# Mutations in a nanobody designed against a Bacillota Nudix hydrolase domain-containing protein

The target was a Nudix hydrolase domain-containing protein from Bacillota.

Target sequence: MKRDFAVAVKAIIVNKDKVLLLHRSKKEMESSYINRREPWDLPGGGLRFFENCPNGLLREIEEETGIIAKIIEPFNVYDVIKSNIHLTIITYICECDTYNVYLSSEHDAFYWLTLDEVRNSNIPKWLKREFEAALKKLK

Starting nanobody (VHH), numbered sequentially along the chain: QVQLVESGGGLVQPGRSLRLSCAASGYTISPYIMAWYRQAPGKQRELVASITSRGSTNYADSVKGRFTISRDNGKNTVYLQMNSLKPEDTAVYYCNVEPLNYWGQGTQVTVSS

Modelled complex:
């Protein structure tokens, strides 16, 4: 069995008191061999071979959302290990100064959530923790 | 402060149609995924249909081809057109903003001869 390593970069984008949440399109979820079941997502994606993390992250944010973001700092590193791929994911805290989002075909909805809305939601607990930490850090 | 108000339910004979409405206030629904759920007595609440901000729809297998979800962002309202109603469709119908826990009181649909 062929086994690959990859790096993905993801953004917790904060604007004032809100954080950006994306919803994956049905097509995108069905074609994914990493995660076919989790629809909630952050802007970001896989790095290209000759691309460093900051440039890859800003490229993916703009491609997926139209947002020109400012990277504030790295936030977390975690791994998804499957039989055919070891994916390391690096999350960053980012800021932007707009609520305007223009989605690519990879996503079919977006949300700007306050801390209260994050807490009063059914998104995964790990994502709630990341959103809460980012919102509190940039207060 | 977010309010969802469902309407349009009632008692109808099998084979007939109803159109449910969900009016939202307290914020604009246009960027969000809107969904209809239903709950029959003694059963868990189940997803019936959802519609994304771009208009993509998803339906439970039990209602495909009979129900149509739609939205009118100008009126801040979501609809569920229910055709060819069956007794199995009897339930309280709720609209919801996915993934948030904003629920209305629901509207009763009863399909009975």
């Amino acid at each position: 069995m062929k086994r690959d390593f990859a790096v993905a970069v993801k953004a917790i984008i904060v604007n004032k008191d809100k954080v950006l949440l994306l919803h994956r399109s049905k097509k995108e979820m069905e074609s994914s061999y990493i995660n076919r079941r989790e629809p909630w997502d952050l802007p970001g994606g896989g790095l290209r071979f000759f691309e460093n993390c900051p440039n890859g992250l800003l490229r993916e944010i703009e491609e997926e959302t139209g947002i020109i973001a400012k990277i504030i700092e790295p936030f977390n590193v975690y791994d998804v290990i499957k039989s055919n791929i070891h994916l390391t994911i690096i999350t960053y805290i980012c800021e932007c100064d707009t609520y305007n989002v223009y989605l690519s075909s990879e996503h079919d909805a977006f949300y700007w959530l306050t801390l209260d809305e994050v807490r009063n939601s059914n998104i995964p607990k790990w994502l709630k923790r990341e959103f809460e930490a980012a919102l509190k850090k940039l207060k | 402060q977010v309010q969802l108000v469902e309407s349009g339910g009632g008692l109808v004979q099998p084979g007939r149609s109803l159109r449910l409405s969900c009016a939202a206030s307290g914020y604009t629904i246009s960027p969000y995924i809107m969904a209809w759920y239903r709950q029959a007595p003694g059963k868990q609440r189940e997803l019936v249909a959802s519609i994304t901000s771009r208009g993509s729809t998803n339906y439970a297998d039990s209602v495909k081809g009979r129900f149509t979800i739609s939205r009118d962002n100008g009126k801040n309202t979501v609809y569920l057109q229910m055709n060819s109603l069956k007794p199995e469709d009897t339930a309280v119908y709720y609209c919801n903003v996915e993934p948030l826990n904003y629920w209305g009181q629901g509207t009763q649909v009863t399909v009975s001869s």

All structures and effects described here are computational predictions, and none was measured in an experiment.

## CDR1 and CDR2 near target His23 and Ala109

Step 1, I33V, outperformed the starting design in silico by a wide margin and became the running best. In CDR1, Ile33 had rested against target His23 and Ala109, with a hydrogen bond from its backbone to target Tyr111. Valine, one carbon smaller, gave up only the Ala109 contact. Binder Ser53 now reached Ala109 and bonded to the backbone of target Asp108 through its own backbone instead of its side chain, while binder Pro31 gained a main-chain hydrogen bond with target Phe110. The smaller residue probably let both loops settle closer to the target.

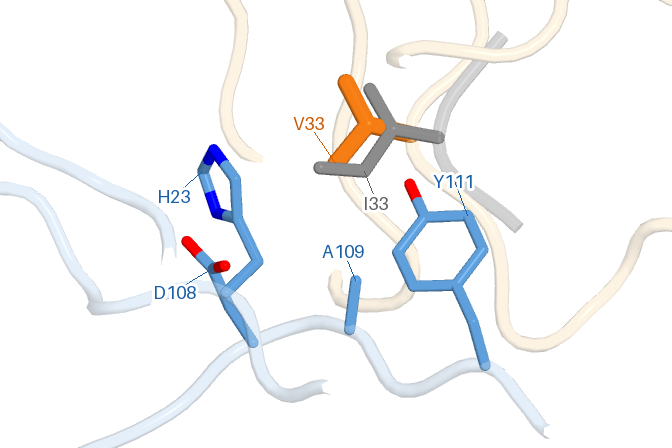
Mutation I33V, with the old side chain in gray, the new one in orange, and target His23, Asp108, Ala109 and Tyr111 in blue. Throughout, dashed lines are the polar contacts of just the one model drawn; the text follows the consensus of the predictions, so the two can differ.

In step 2, S53Y in CDR2 was predicted to impair binding and was not kept. Tyrosine preserved the serine's backbone bond to target Asp108 and its contact with Ala109, and also lay against Leu103 and Asp108. Over in CDR3, however, Pro99 lost touch with target Leu21. Accommodating the ring may have shifted the nanobody enough to outweigh the added local contact.

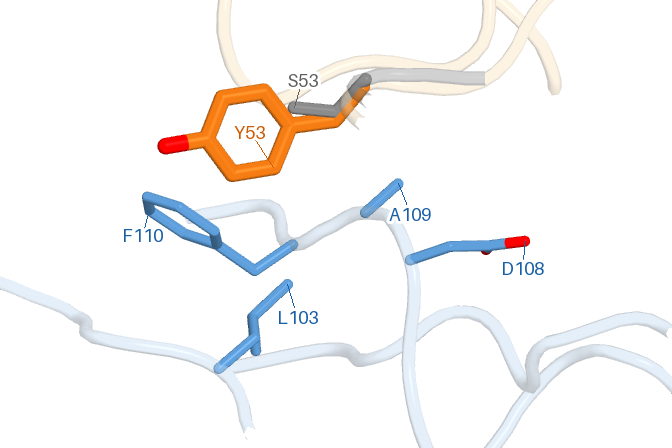
Mutation S53Y beside target Leu103, Asp108, Ala109 and Phe110.

## CDR3 at target Asn120

Step 3 introduced N101D, which greatly underperformed the running best in silico and was discarded. Binder Asn101 had lain against target Asn120 and used its backbone to hydrogen-bond with that residue's main chain and side chain. Aspartate stayed in contact but lost those bonds. The rest of CDR3 gained contacts with target Leu113 and Glu117 while losing others with Leu21, Trp40 and Asn120. Because asparagine and aspartate are similar in shape, the new negative charge was a plausible cause.

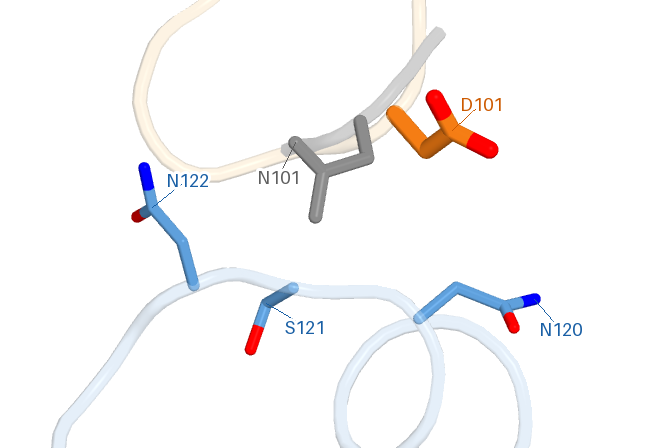
Mutation N101D beside target Asn120, Ser121 and Asn122.

## CDR2 along the target loop from Leu103 to His107

R54K, in step 4, was predicted to improve binding and joined I33V in the running best. Binder Arg54 had hydrogen-bonded to the backbone of target Leu103 and Ser104 and touched Leu103 and Asp108. Lysine bonded to the backbone of Ser104 and His107, leaving Leu103 but remaining against Asp108. Both side chains can donate hydrogen bonds to carbonyls, but the compact amino group of lysine may have fitted this loop better.

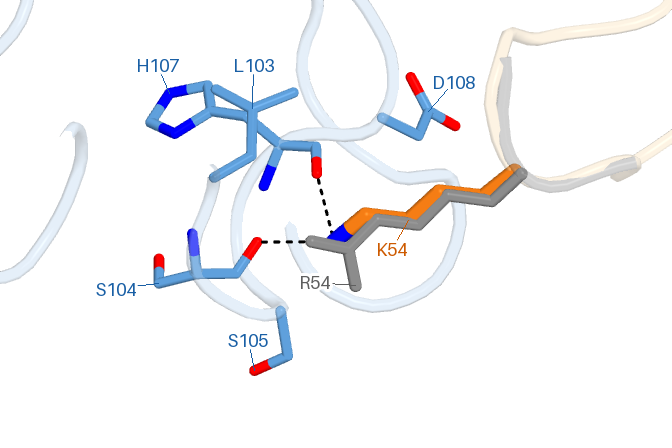
Mutation R54K with target Leu103, Ser104, Ser105, His107 and Asp108.

## The target strand from Asp108 to Tyr111

Step 5 combined P31M+V33N+T52I and was predicted to impair binding severely, so none of the three was retained. Binder Pro31, Val33 and Thr52 had contacted target Phe110, His23 and Asp108, respectively. The variant could not be placed reliably on the target, leaving its contacts unknown, and the loss could not be assigned to any single mutation.

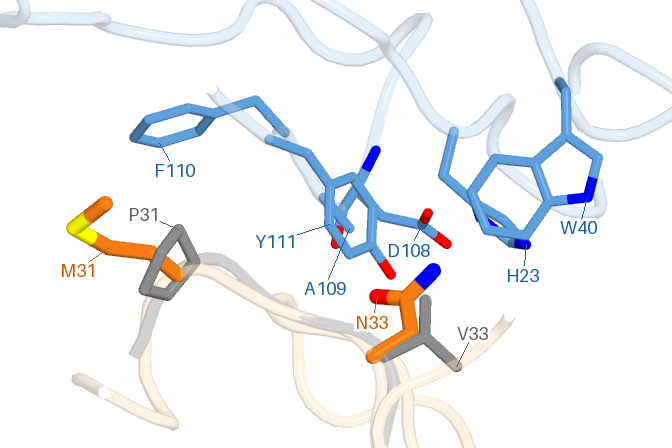
Mutations P31M and V33N, with the variant laid onto the earlier design's pose, near target His23, Trp40 and Asp108 to Tyr111.

In step 6, the CDR3 mutation E98F underperformed heavily in silico and was dropped. Glu98 had leaned on target Trp40 while its backbone bonded to target Tyr111. An aromatic ring might seem suited to such neighbours, yet no dependable binding mode emerged. The site may need the flexibility or polarity of glutamate.

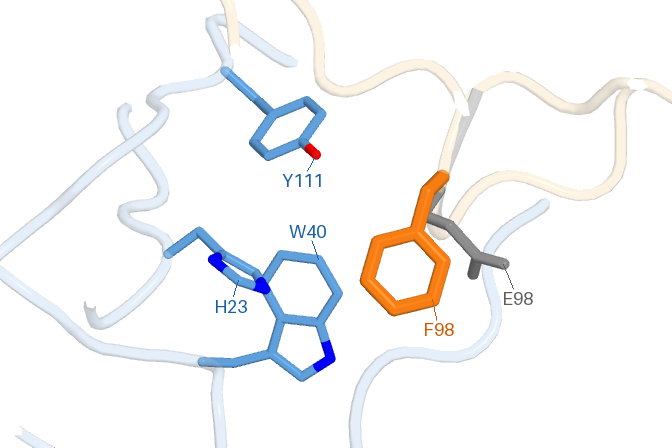
Mutation E98F near target His23, Trp40 and Tyr111.

## CDR3 at target Leu113 and Glu117

Step 7, L100I, underperformed the running best in silico. Binder Leu100 had sat against target Glu117, whereas isoleucine met Leu113. Binder Asn101 exchanged its backbone bonds to target Asn120 for a side-chain bond, binder Tyr102 gained a hydrogen bond to Glu117, and binder Glu98 left target Trp40. Branching next to the main chain may have distorted the loop, and leucine was retained.

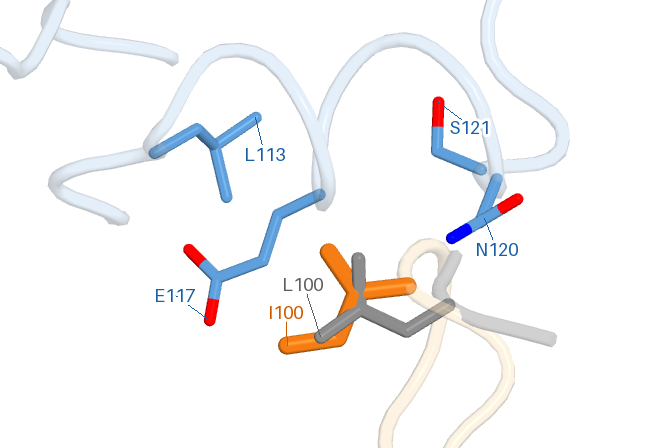
Mutation L100I with target Leu113, Glu117, Asn120 and Ser121.

At the same position, L100F in step 8 was predicted to impair binding strongly and was also set aside. The ring spanned target Leu113 and Glu117, but binder Pro99 lost target Leu21, and the backbone of binder Asn101 lost its bond to the side chain of target Asn120. Both replacements thus reached Leu113 while disturbing the bonding at Asn120, suggesting that leucine's shape mattered more than extra hydrophobic contact.

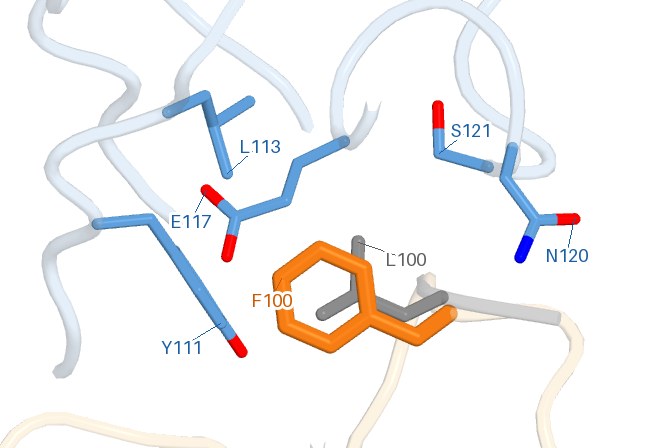
Mutation L100F with target Tyr111, Leu113, Glu117, Asn120 and Ser121.

## CDR1 and CDR2 around target Asp108 and Ala109

With S53R in step 9, the design markedly underperformed in silico, and the running best stood. Serine had fitted against target Ala109 and paired with the backbone of Asp108, whereas the arginine variant had no trustworthy placement. Taken with S53Y, this suggested limited room at position 53, even for a positive side chain near an acidic target residue.

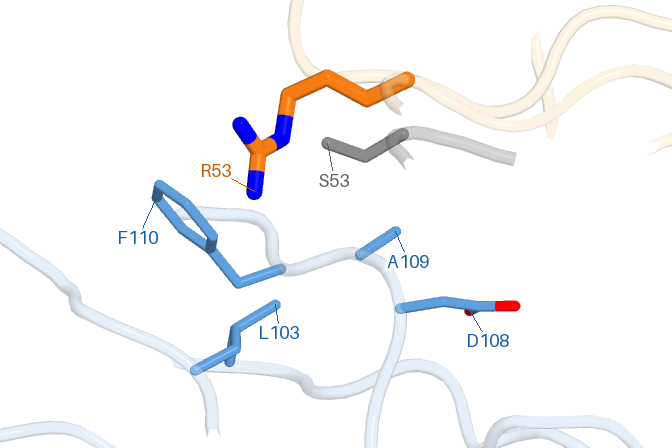
Mutation S53R beside target Leu103, Asp108, Ala109 and Phe110.

Step 10 tested V33F, which was predicted to impair binding sharply and was rejected. Valine's contact with target His23 and backbone bond to Tyr111 gave way to a complex too uncertain to interpret. Since both isoleucine and phenylalanine fared worse than valine, the space beside His23 was probably tight.

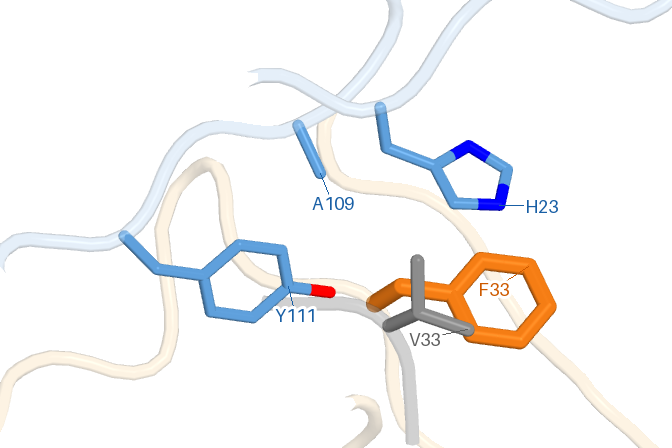
Mutation V33F near target His23, Ala109 and Tyr111.

K54N underperformed in silico in step 11, so lysine stayed. Asparagine lost the hydrogen bonds to the backbone of target Ser104 and His107 and only grazed Asp108. Although it can also donate hydrogen bonds, it is uncharged and was probably too short to reach the loop that lysine and arginine had both engaged.

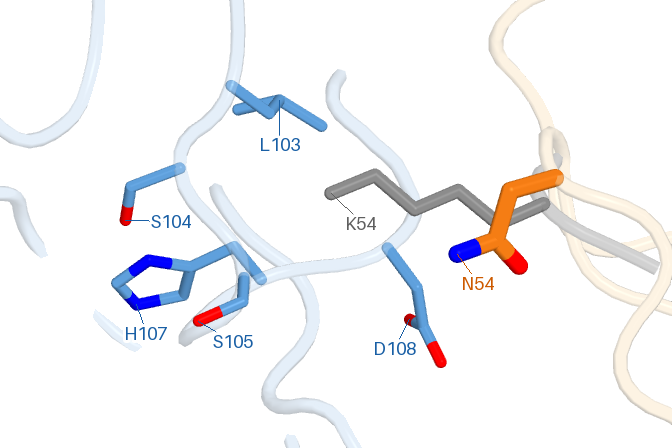
Mutation K54N with target Leu103, Ser104, Ser105, His107 and Asp108.

## CDR1 at target Phe110 and Tyr111

Step 12, P31Y, was predicted to impair binding and was not adopted. Like proline, tyrosine lay against target Phe110 and paired with its backbone. Elsewhere, binder Ser53 gained a side-chain bond to the backbone of target Asp108 but left Ala109, and binder Tyr102 left target Asn120. These scattered changes did not clearly explain the result.

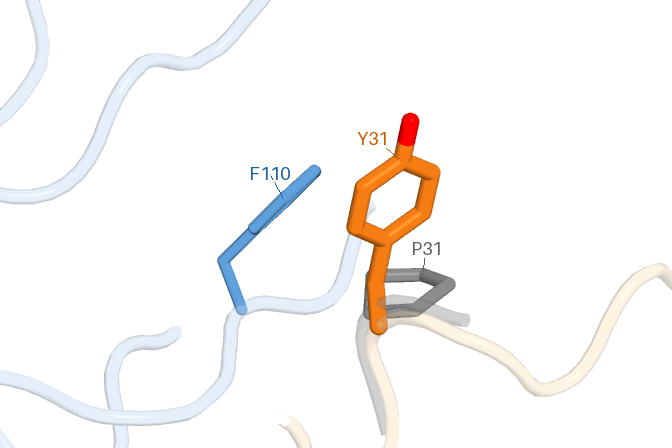
Mutation P31Y beside target Phe110.

In step 13, P31G underperformed by a large margin in silico, leaving the running best unchanged. No well-defined complex was obtained. Glycine offers no side chain to replace proline's contact with target Phe110 and frees the backbone more than any other residue; either effect could have contributed.

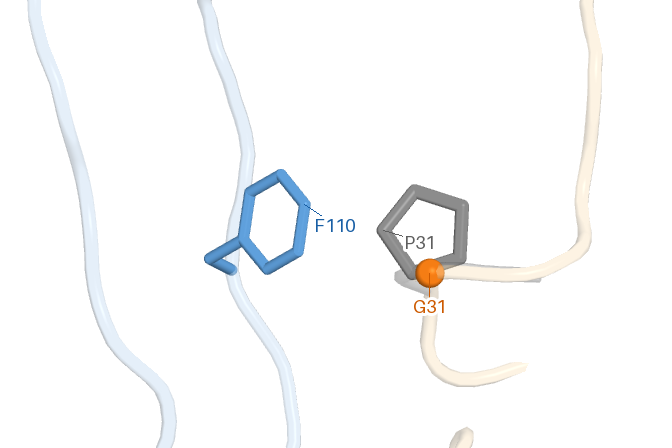
Mutation P31G beside target Phe110.

Step 14 brought P31S+Y32H+M34I, which outperformed the running best in silico and replaced it. Ser31 preserved proline's contact and main-chain pairing with target Phe110, and its hydroxyl added a hydrogen bond to that residue's backbone. His32 rested on target Tyr111 as tyrosine had, and neither methionine nor isoleucine at binder position 34 consistently met the target. The new bond was a plausible contributor, but no mutation in this set was tested alone. Proline's rigidity was evidently dispensable in this combination.

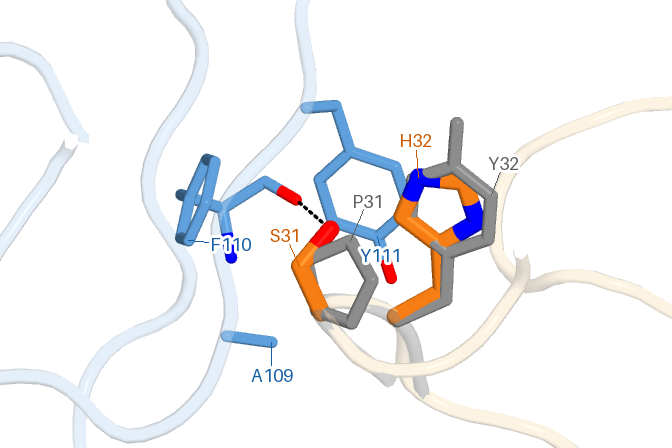
Mutations P31S and Y32H with target Ala109, Phe110 and Tyr111.

## CDR1 and CDR3 from target Tyr111 to Asn122

Y27K+H32F+N101D, in step 15, was predicted to impair binding and was not carried forward. In CDR1, Lys27 formed a salt bridge with target Glu117, which tyrosine had only brushed, and Phe32 maintained the contact with target Tyr111. Binder Asp101 kept the main-chain pairing with target Asn120 but lost asparagine's other interactions there and its hydrogen bond to Asn122. Given step 3, N101D was the likeliest liability, although the separate effects of Y27K and H32F remained unknown.

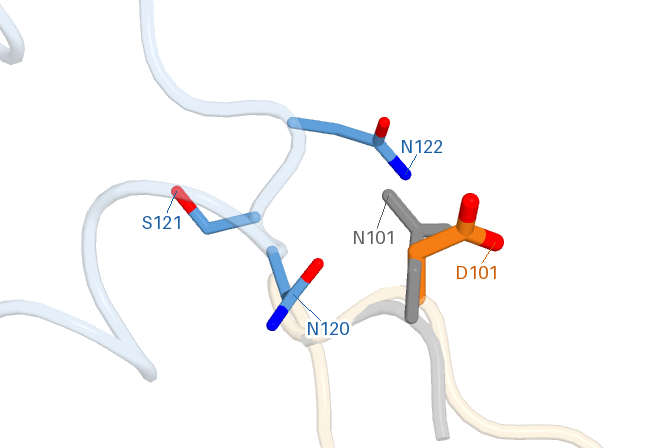
Mutation N101D from the step 15 variant, beside target Asn120, Ser121 and Asn122.

## The whole interface

The best design overall came from step 14 and carried P31S+Y32H+I33V+M34I+R54K. It far outperformed the starting nanobody in silico, and its interface was predicted with confidence.

Final sequence: QVQLVESGGGLVQPGRSLRLSCAASGYTISSHVIAWYRQAPGKQRELVASITSKGSTNYADSVKGRFTISRDNGKNTVYLQMNSLKPEDTAVYYCNVEPLNYWGQGTQVTVSS

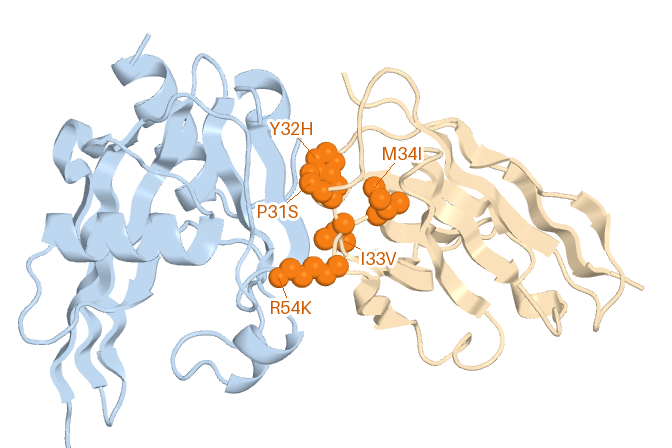
The final complex, with the target in pale blue, the binder in pale orange and the side chains that differ from the start as orange spheres.

The predictions favored a binder whose backbone hydrogen-bonded to the target strand from Asp108 to Tyr111, helped by small side chains: valine at binder position 33 against target His23, and serine at 53 against Ala109. At binder position 31, beside target Phe110, proline was preferred to tyrosine or glycine, and serine did better still when accompanied by His32 and Ile34. Position 54 favored a long, positively charged donor, with lysine reaching the backbone of target Ser104 and His107.

In CDR3, the predictions favored the original residues: Glu98 against target Trp40, Leu100 against Glu117, and neutral Asn101 bonded to Asn120 and Asn122. Binder Pro99, which was never varied, sat among target Leu21, Trp40, Tyr111 and Ile123. The models argued against bulky residues at binder positions 33 and 53, a short side chain at 54, phenylalanine at 98, isoleucine or phenylalanine at 100, and aspartate at 101. Added contact from a larger side chain did not improve predicted binding when existing contacts were lost elsewhere.